A phenylalanine on one of the target's strands, lying against the binder's first helix, is the landmark of this site. The target is a GATA-type domain-containing protein from a Chloroflexota bacterium.

Target sequence: MAFDRPSHVCPVCGYPDLRQPPWRGDSGSFEICSSCGTHFGYEDAAGGDVLARPARYLVLREKWKAAGYPWFSPSRRPPSGWDPIRQLRRITERNRSDED

The starting design is a 93-residue helical minibinder: SPRRYAENLIKYLIAMAIDAAEYMTSPEDRERAKKEIRGYLRKIEEALGRRLTIEEILEKARRRLEELGYSEEAREAIIRTIREILEEIYAEQ

Predicted starting complex, target first:
Amino acid sequence: MAFDRPSHVCPVCGYPDLRQPPWRGDSGSFEICSSCGTHFGYEDAAGGDVLARPARYLVLREKWKAAGYPWFSPSRRPPSGWDPIRQLRRITERNRSDED
Amino acid sequence: SPRRYAENLIKYLIAMAIDAAEYMTSPEDRERAKKEIRGYLRKIEEALGRRLTIEEILEKARRRLEELGYSEEAREAIIRTIREILEEIYAEQ
Repeated sequence: MAFDRPSHVCPVCGYPDLRQPPWRGDSGSFEICSSCGTHFGYEDAAGGDVLARPARYLVLREKWKAAGYPWFSPSRRPPSGWDPIRQLRRITERNRSDED
Repeated sequence: SPRRYAENLIKYLIAMAIDAAEYMTSPEDRERAKKEIRGYLRKIEEALGRRLTIEEILEKARRRLEELGYSEEAREAIIRTIREILEEIYAEQ
């Protein structure tokens, strides 16, 4: 394979360049999403209930949207042409189109 | 527990420091990163009842960079930058 390291998509905001999956089983990555600022392993822990994580991501997503889709990272700049609404659509519209 | 809380904060401090060292491109980015790092350090110090040394932080950062698969050369460059940032923060105290 001629790629750089694999990247992973943020389940909250759709940002495509997480270094690690948010979780491996019960073990959180302790990564912070550069786009939405979610602290994986803390804000999405849901008291250890793995089945509750998707609902937690929806709550975090709505908070991020309500704040106006802020870019979180103090040191990493947004990608060129960053559009948080298009970014989010990649993970919400894919789910809708799979219903057919 | 206060110990687990501090351990989690340290992990986020390390994540923030690595991002800063890897991605900062301007003095403004540097000052914003330092502000966030200072915030984590303050909370950690409160939880532990003591200040982490720069060497303690760098050792944890080295372990994390190894875990993330960085080359030895990349790890050394990133650690050098994190040290500079921490020295600046601690000198301002």

All structures and binding effects here are predicted by computer, not measured in a laboratory.

At the start, binder Asn8, Lys11 and Tyr12 gather around that landmark, Phe30. Binder Met16, Arg32 and Glu36 meet the target loop at Pro74, while acidic side chains pair with target Arg19 and Arg77. Each candidate edits the reference, the best binder so far, and its edits carry forward only if it becomes the new reference.

## Candidate 1

Could M16R/S26D/Y40F boost predicted affinity for the target? No, it is predicted to reduce binding. Binder Asp26 turns a hydrogen bond with target Arg77 into a salt bridge, but binder residue 16 leaves target Phe72 and Pro74 for Ile32, and binder residue 40 loses its hydrogen bond to target His39. These losses may outweigh the new charge pair.

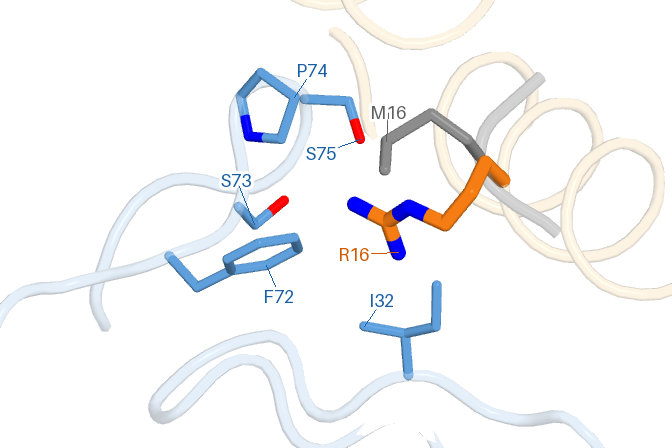
M16R, with the old side chain gray, the new one orange, and target residues including Ile32, Phe72 and Pro74 blue. In every panel, a dashed line is a polar contact in that particular model; some don't hold up in repeat predictions, and the text doesn't count them.

## Candidate 2

In which direction does E22M/Y23W/R64Y push binding? Downward, by prediction. Binder Met22 cannot keep glutamate's salt bridge to target Arg19, a plausible cost. Binder Trp23 still rests on target Arg76, while binder residue 64 trades a hydrogen bond to the target's Ser29 backbone for one to Gln20.

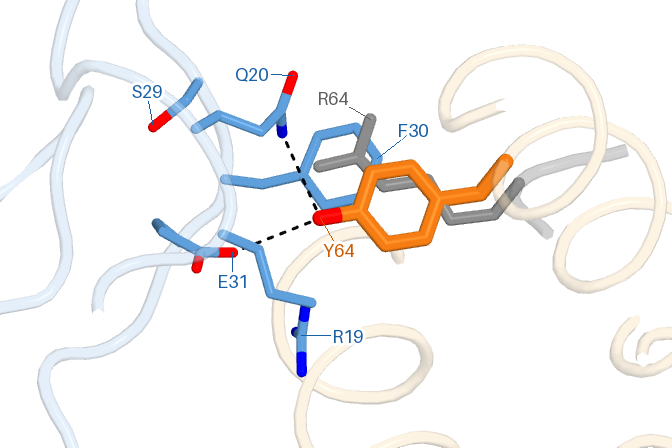
R64Y beside target Gln20, Ser29 and Phe30.

## Candidate 3

Is Y23I/A33L a stronger binder than the reference, or a weaker one? A much weaker one, predictions suggest, with no reliable placement on the target. In the reference, binder Tyr23 lies against target Arg76, and binder Ala33 grazes target Pro74 and Ser75. Leucine may crowd that loop, though the edits cannot be separated.

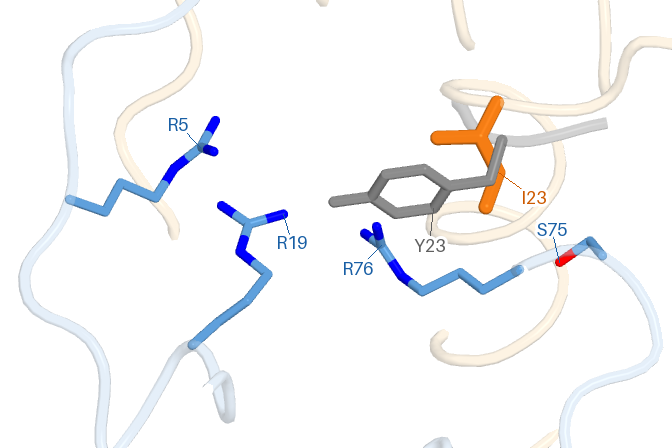
Y23I near target Arg19, Ser75 and Arg76.

## Candidate 4

Could N8Y/Y12Q/R32L strengthen modelled binding? No, it is expected to weaken it greatly, and no trustworthy complex emerges. The edits disturb binder Asn8 on target Phe30, binder Arg32 on target Pro74, and the binder's Tyr12 ring among target Phe30, Ile32, His39 and Tyr42. Glutamine probably cannot replace that broad aromatic surface, but any of the edits could contribute.

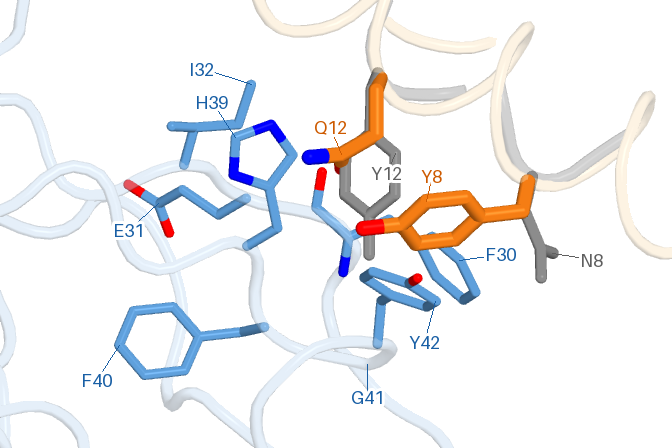
Y12Q and N8Y, laid onto the earlier design's pose, with target Phe30, Ile32, His39 and Tyr42.

## Candidate 5

Which way does E22V/R32Q/R64M move binding? Sharply downward in the prediction, leaving the bound arrangement uncertain. The original binder side chains form a salt bridge to target Arg19 and hydrogen bonds to the target backbone at Pro74 and Ser29. Changing polar anchors on several helices together may leave too little to orient the binder.

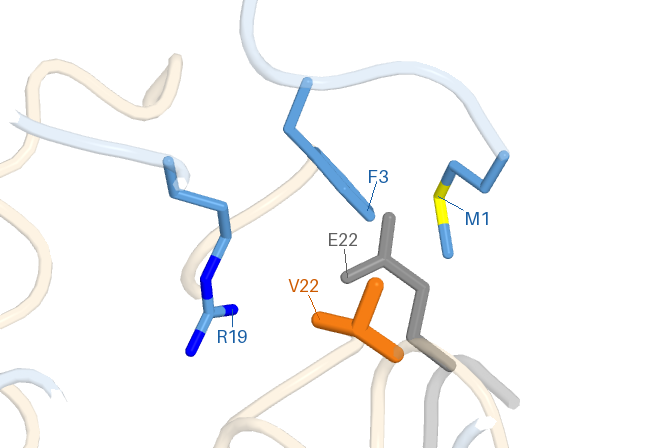
E22V with target Met1, Phe3 and Arg19.

## Candidate 6

Which better describes T25S/E36F/A74E, stronger or weaker than the reference? Stronger, as modelled, and it becomes the reference. On helix 2, binder Phe36 covers target Phe72 as well as Pro74, a nonpolar patch that should suit a ring better than a carboxylate.

On helix 4, binder Glu74 reaches target Phe3 and forms a salt bridge with Arg5, where alanine makes no lasting contact. Binder Asp19 also gains a bridge to target Arg76, while binder residue 25 stays peripheral. No single edit can claim the gain.

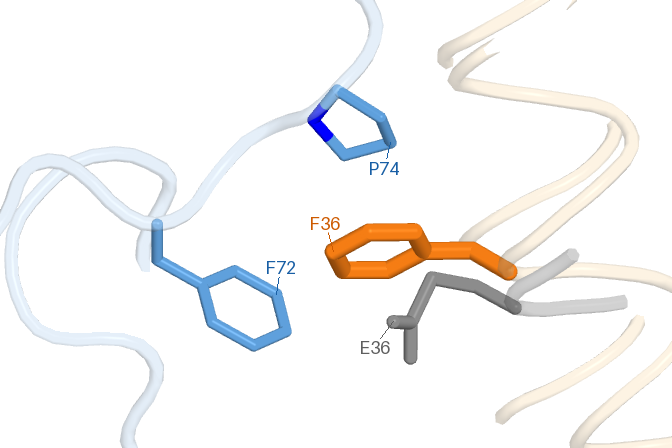
E36F beside target Phe72 and Pro74.

## Candidate 7

Could A20R boost computed affinity? No, the prediction is a severe drop, and the binder finds no dependable position. Binder Ala20, on helix 1, only brushes target Ser75. A long, positive side chain probably fits poorly beside this loop, which already carries target Arg76 and Arg77.

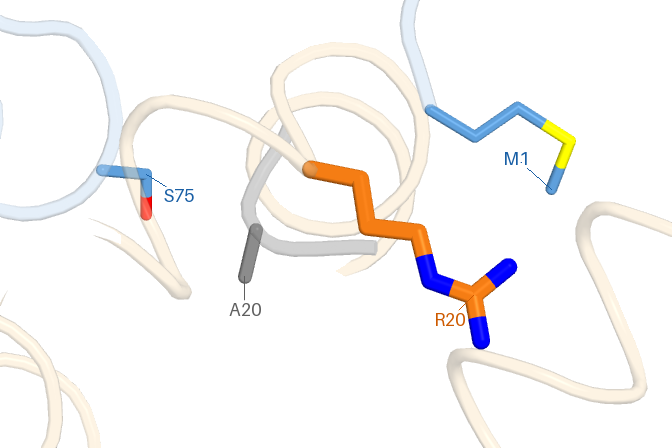
A20R, laid onto the earlier design's pose, with target Met1 and Ser75.

## Candidate 8

In which direction does Y40F alone push binding? Downward, by prediction. Without its hydroxyl, the binder's ring loses the hydrogen bond to target His39 and only skims His39 and Ile32. Binder Met16 also shifts from target Phe72 to Ile32. The hydroxyl appears useful, which may partly explain candidate 1.

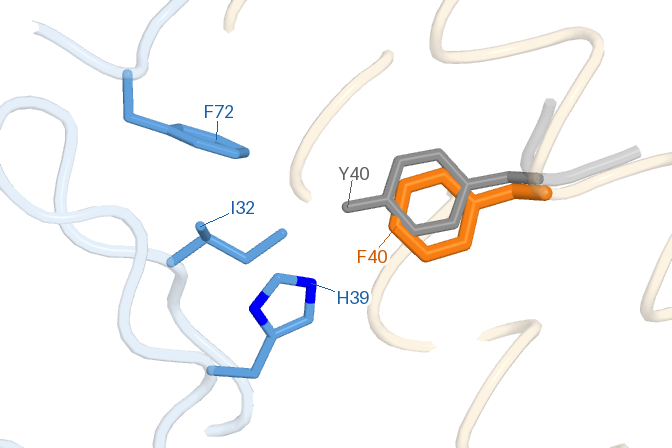
Y40F with target Ile32, His39 and Phe72.

## Candidate 9

Is Y23T stronger or weaker than the reference? Neither; it is predicted to bind equivalently, so tyrosine stays. Binder Tyr23 contacts target Ala2 and Arg76, hydrogen bonding to the latter. Threonine still touches Arg76 and bonds to target Ser75 instead, apparently an even exchange.

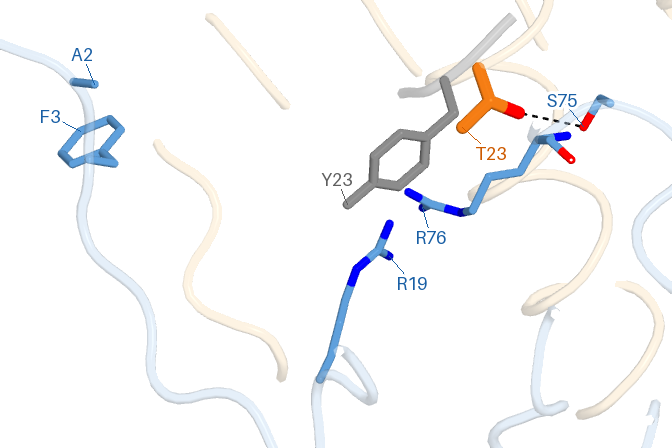
Y23T near target Ala2, Ser75 and Arg76.

## Candidate 10

Could L68E raise predicted affinity? Yes, modelled binding improves, and this becomes the reference. Binder Glu68, on helix 3, keeps leucine's contact with target Gln20, adds a salt bridge to target Arg19, and bonds through its backbone to target Arg5. An acid plausibly suits this positive neighbourhood.

Target Arg19 meanwhile loses binder Glu22, meets binder Ile18 and sits near the like charge of binder Arg64, which gains a hydrogen bond to the target's Phe30 backbone.

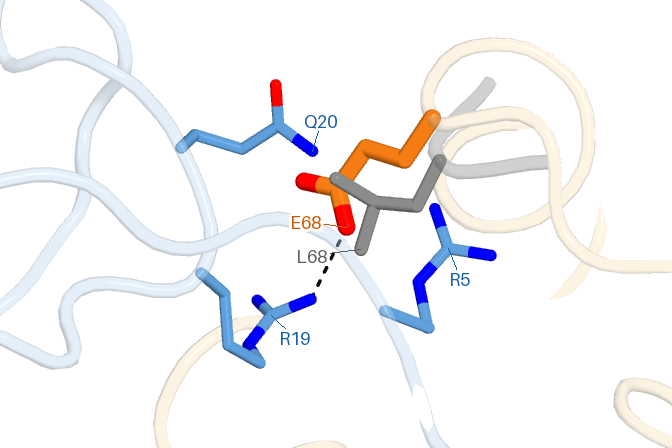
L68E with target Arg5, Arg19 and Gln20.

## Candidate 11

Which way does Y12F/I18V/F36P move binding? Downward, as computed. Binder Phe12 retains the ring packing but lacks the hydroxyl that bonds to the target backbone at His39, Phe40 and Tyr42. The shorter binder Val18 loses target Arg19, and binder Pro36 loses target Phe72. Proline may also distort helix 2.

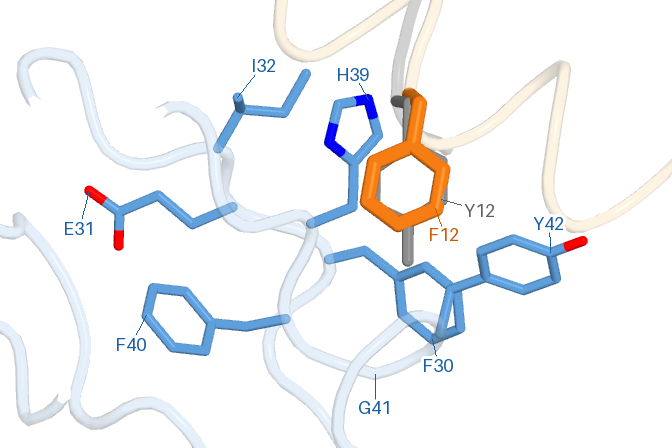
Y12F among target Phe30, His39, Phe40 and Tyr42.

## Candidate 12

Does D19S/I78L make a stronger binder or a weaker one? A weaker one, by prediction. Binder Ser19 replaces salt bridges to target Arg19 and Arg76 with a hydrogen bond to target Ser75. Since binder residue 78 meets target Phe3 either way, the lost charge is the likelier cause.

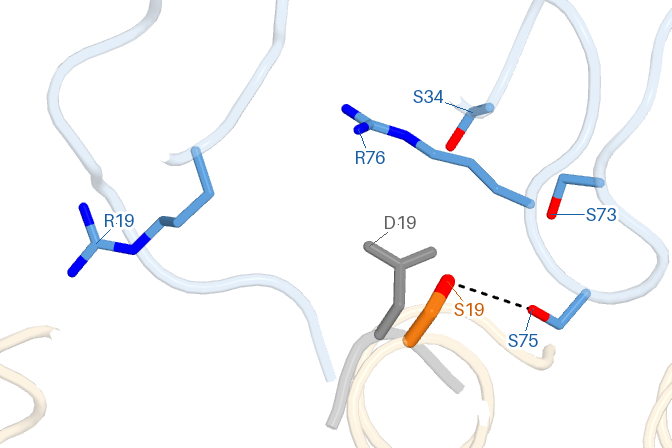
D19S with target Arg19, Ser75 and Arg76.

## Candidate 13

Could N8I boost modelled binding? No, binding is expected to stay level, and asparagine remains. Binder Ile8 extends the contact from target Phe30 to Tyr42. Elsewhere, binder Asp19 loses its bridge to target Arg19, and binder Glu68 approaches the like charge of target Glu31, possibly cancelling the extra packing.

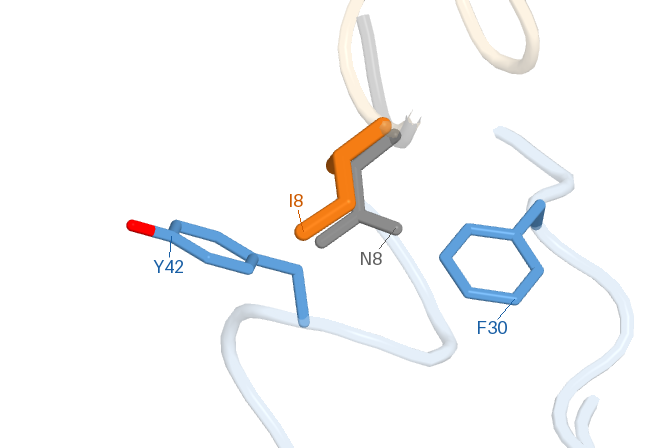
N8I beside target Phe30 and Tyr42.

## Candidate 14

In which direction does D19S/A20L/Y23H push binding? Steeply downward in the prediction, with no convincing docked structure. The binder loses the acid that pairs with target Arg19 and Arg76, adds bulk beside target Ser75, and changes the ring lying on Arg76. Candidates 12 and 7 cast suspicion on the first two edits.

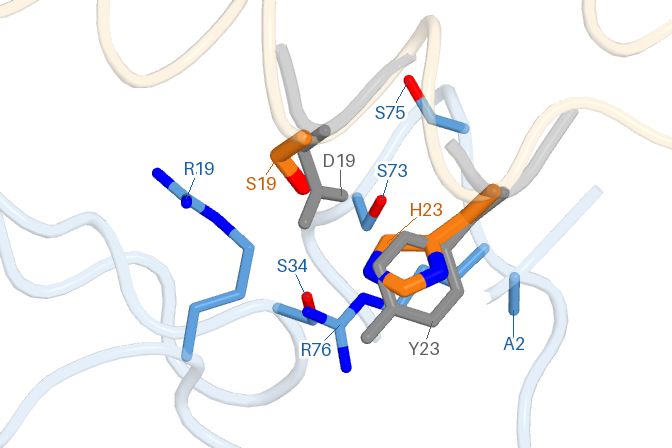
D19S and Y23H, laid onto the earlier design's pose, with target Arg19, Ser75 and Arg76.

## Candidate 15

Is E22I/M24A stronger or weaker than the reference? Stronger, as modelled, and both edits carry forward. Binder Glu22 by now lies along the target's N-terminus without a salt bridge, so its charge may be dispensable. Isoleucine keeps a backbone hydrogen bond with target Met1 and contact with target Phe3.

Binder Ala24 and Tyr23 settle against target Ser75, perhaps because alanine allows a closer approach. Other contacts disappear, including binder Glu74's bridge to target Arg5, so the explanation is incomplete.

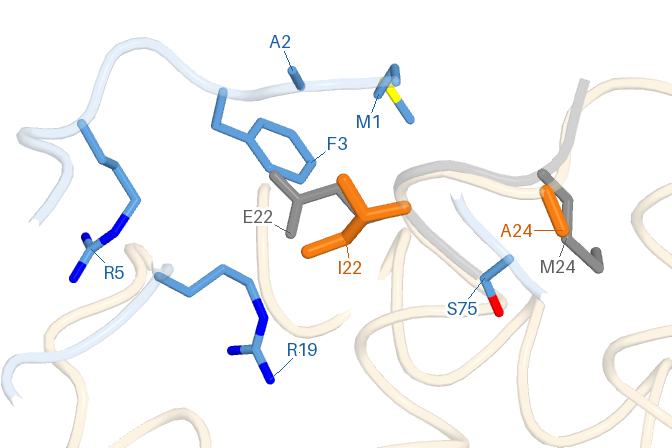
E22I and M24A with target Met1, Phe3 and Ser75.

## Candidate 16

Could K11R/Y12F/Y23R improve computed affinity? No, it is predicted to lower it greatly. Binder Arg11 stays on target Phe30, but binder Phe12 again forfeits the hydrogen bonds to the target backbone. Binder Arg23 pairs with target Asp17 while pressing against the positive Arg76, and binder Asp19 loses its bridge to target Arg19. Repulsion and lost bonds may compound each other.

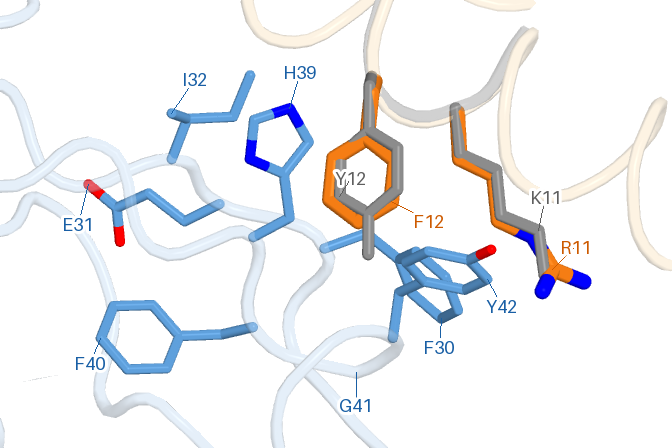
Y12F and K11R with target Phe30, His39, Phe40 and Tyr42.

## Candidate 17

Which way does A15D/E74A/A77V move binding? Upward, by prediction, making this the reference. Where alanine hardly reaches the target, binder Asp15 forms a salt bridge with target Arg19 and a hydrogen bond to the target's Ile32 backbone. These may offset its closeness to the negative target Glu31.

On helix 4, binder Val77 adds nonpolar contact with target Phe3, which binder residue 74 still touches after reverting to alanine. Either region could supply the gain.

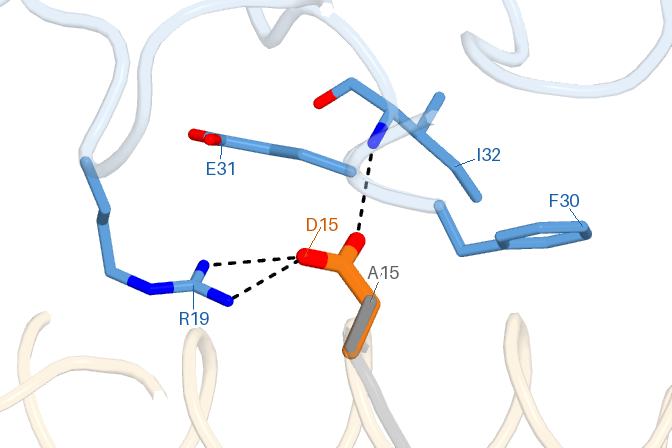
A15D with target Arg19, Glu31 and Ile32.

## Candidate 18

Which better describes D15Y/D29E/R64V, stronger or weaker? Far weaker, as computed. Binder Tyr15 keeps the bond to the target's Ile32 backbone and adds one to target Arg76, but binder positions 15 and 19 both lose their bridges to target Arg19. Binder Val64 cannot reproduce arginine's bonds to the target backbone at Ser29 and Phe30. Binder Glu29 preserves the pairing with target Arg77, making it the least likely culprit.

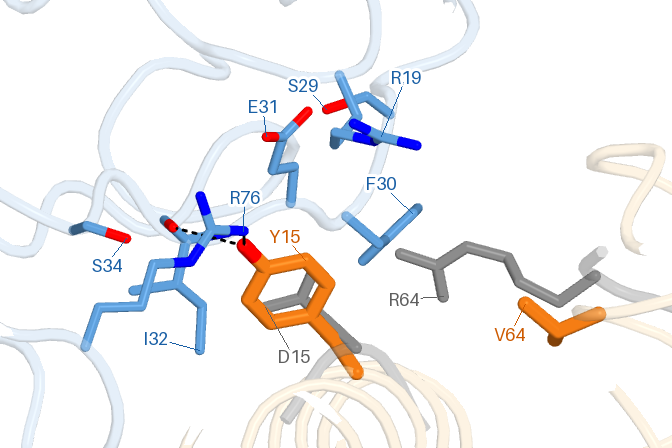
D15Y and R64V with target Arg19, Ser29, Phe30 and Ile32.

## Candidate 19

Could A20S/D29T/V77A boost predicted binding? No, it is expected to stay level, and the reference stands. The small binder Ser20 hydrogen bonds to target Ser75. Binder Thr29 touches target Ser75 and Arg77 but gives up the salt bridge, and binder Ala77 loses target Phe3. Gains and losses appear to balance.

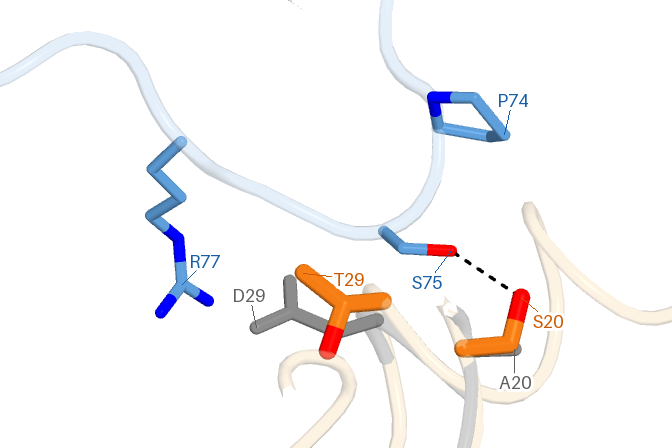
D29T and A20S with target Pro74, Ser75 and Arg77.

## What the target wants

The best design is candidate 17, predicted to bind far better than the start. It carries A15D/E22I/M24A/T25S/E36F/L68E/A77V.

Its sequence: SPRRYAENLIKYLIDMAIDAAIYASSPEDRERAKKFIRGYLRKIEEALGRRLTIEEILEKARRRLEEEGYSEEAREVIIRTIREILEEIYAEQ

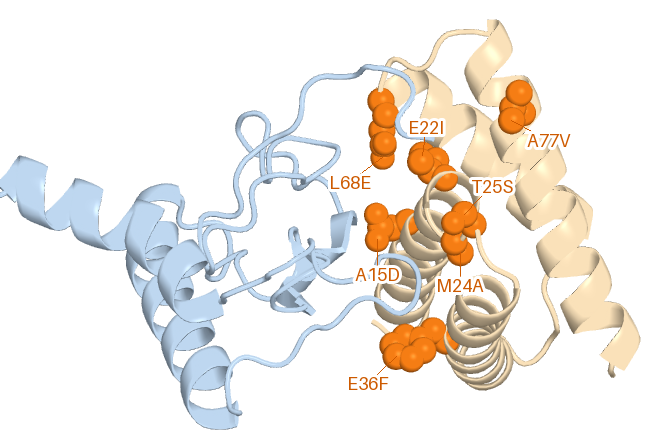
The final complex, with the target pale blue, the binder pale orange, and side chains that differ from the start as orange spheres.

The predictions favor acids at binder positions 15, 19 and 68 around target Arg19, with Asp19 also reaching target Arg76. They favor tyrosine at binder position 12, with its ring against target Phe30 and its hydroxyl bonding to the target backbone, and at position 40, bonding to target His39. Binder Arg32 and Arg64 supply further hydrogen bonds to the target backbone. Of these preferences, only Glu68 and Tyr40 are isolated by single edits.

The favored designs also cover the nonpolar patches, placing binder Phe36 on target Phe72 and Pro74, and binder Tyr70, Ala74, Val77 and Ile78 around target Phe3. Beside target Ser75, small residues appear to suit binder positions 20 and 24. Isoleucine at binder position 8 and threonine at 23 are tolerated without predicted gain.

The predictions argue against bulk at binder position 20, stripping the hydroxyl from binder Tyr12 or Tyr40, removing the acids around target Arg19 and, less certainly, adding positive charge beside the target loop that bears Arg76 and Arg77.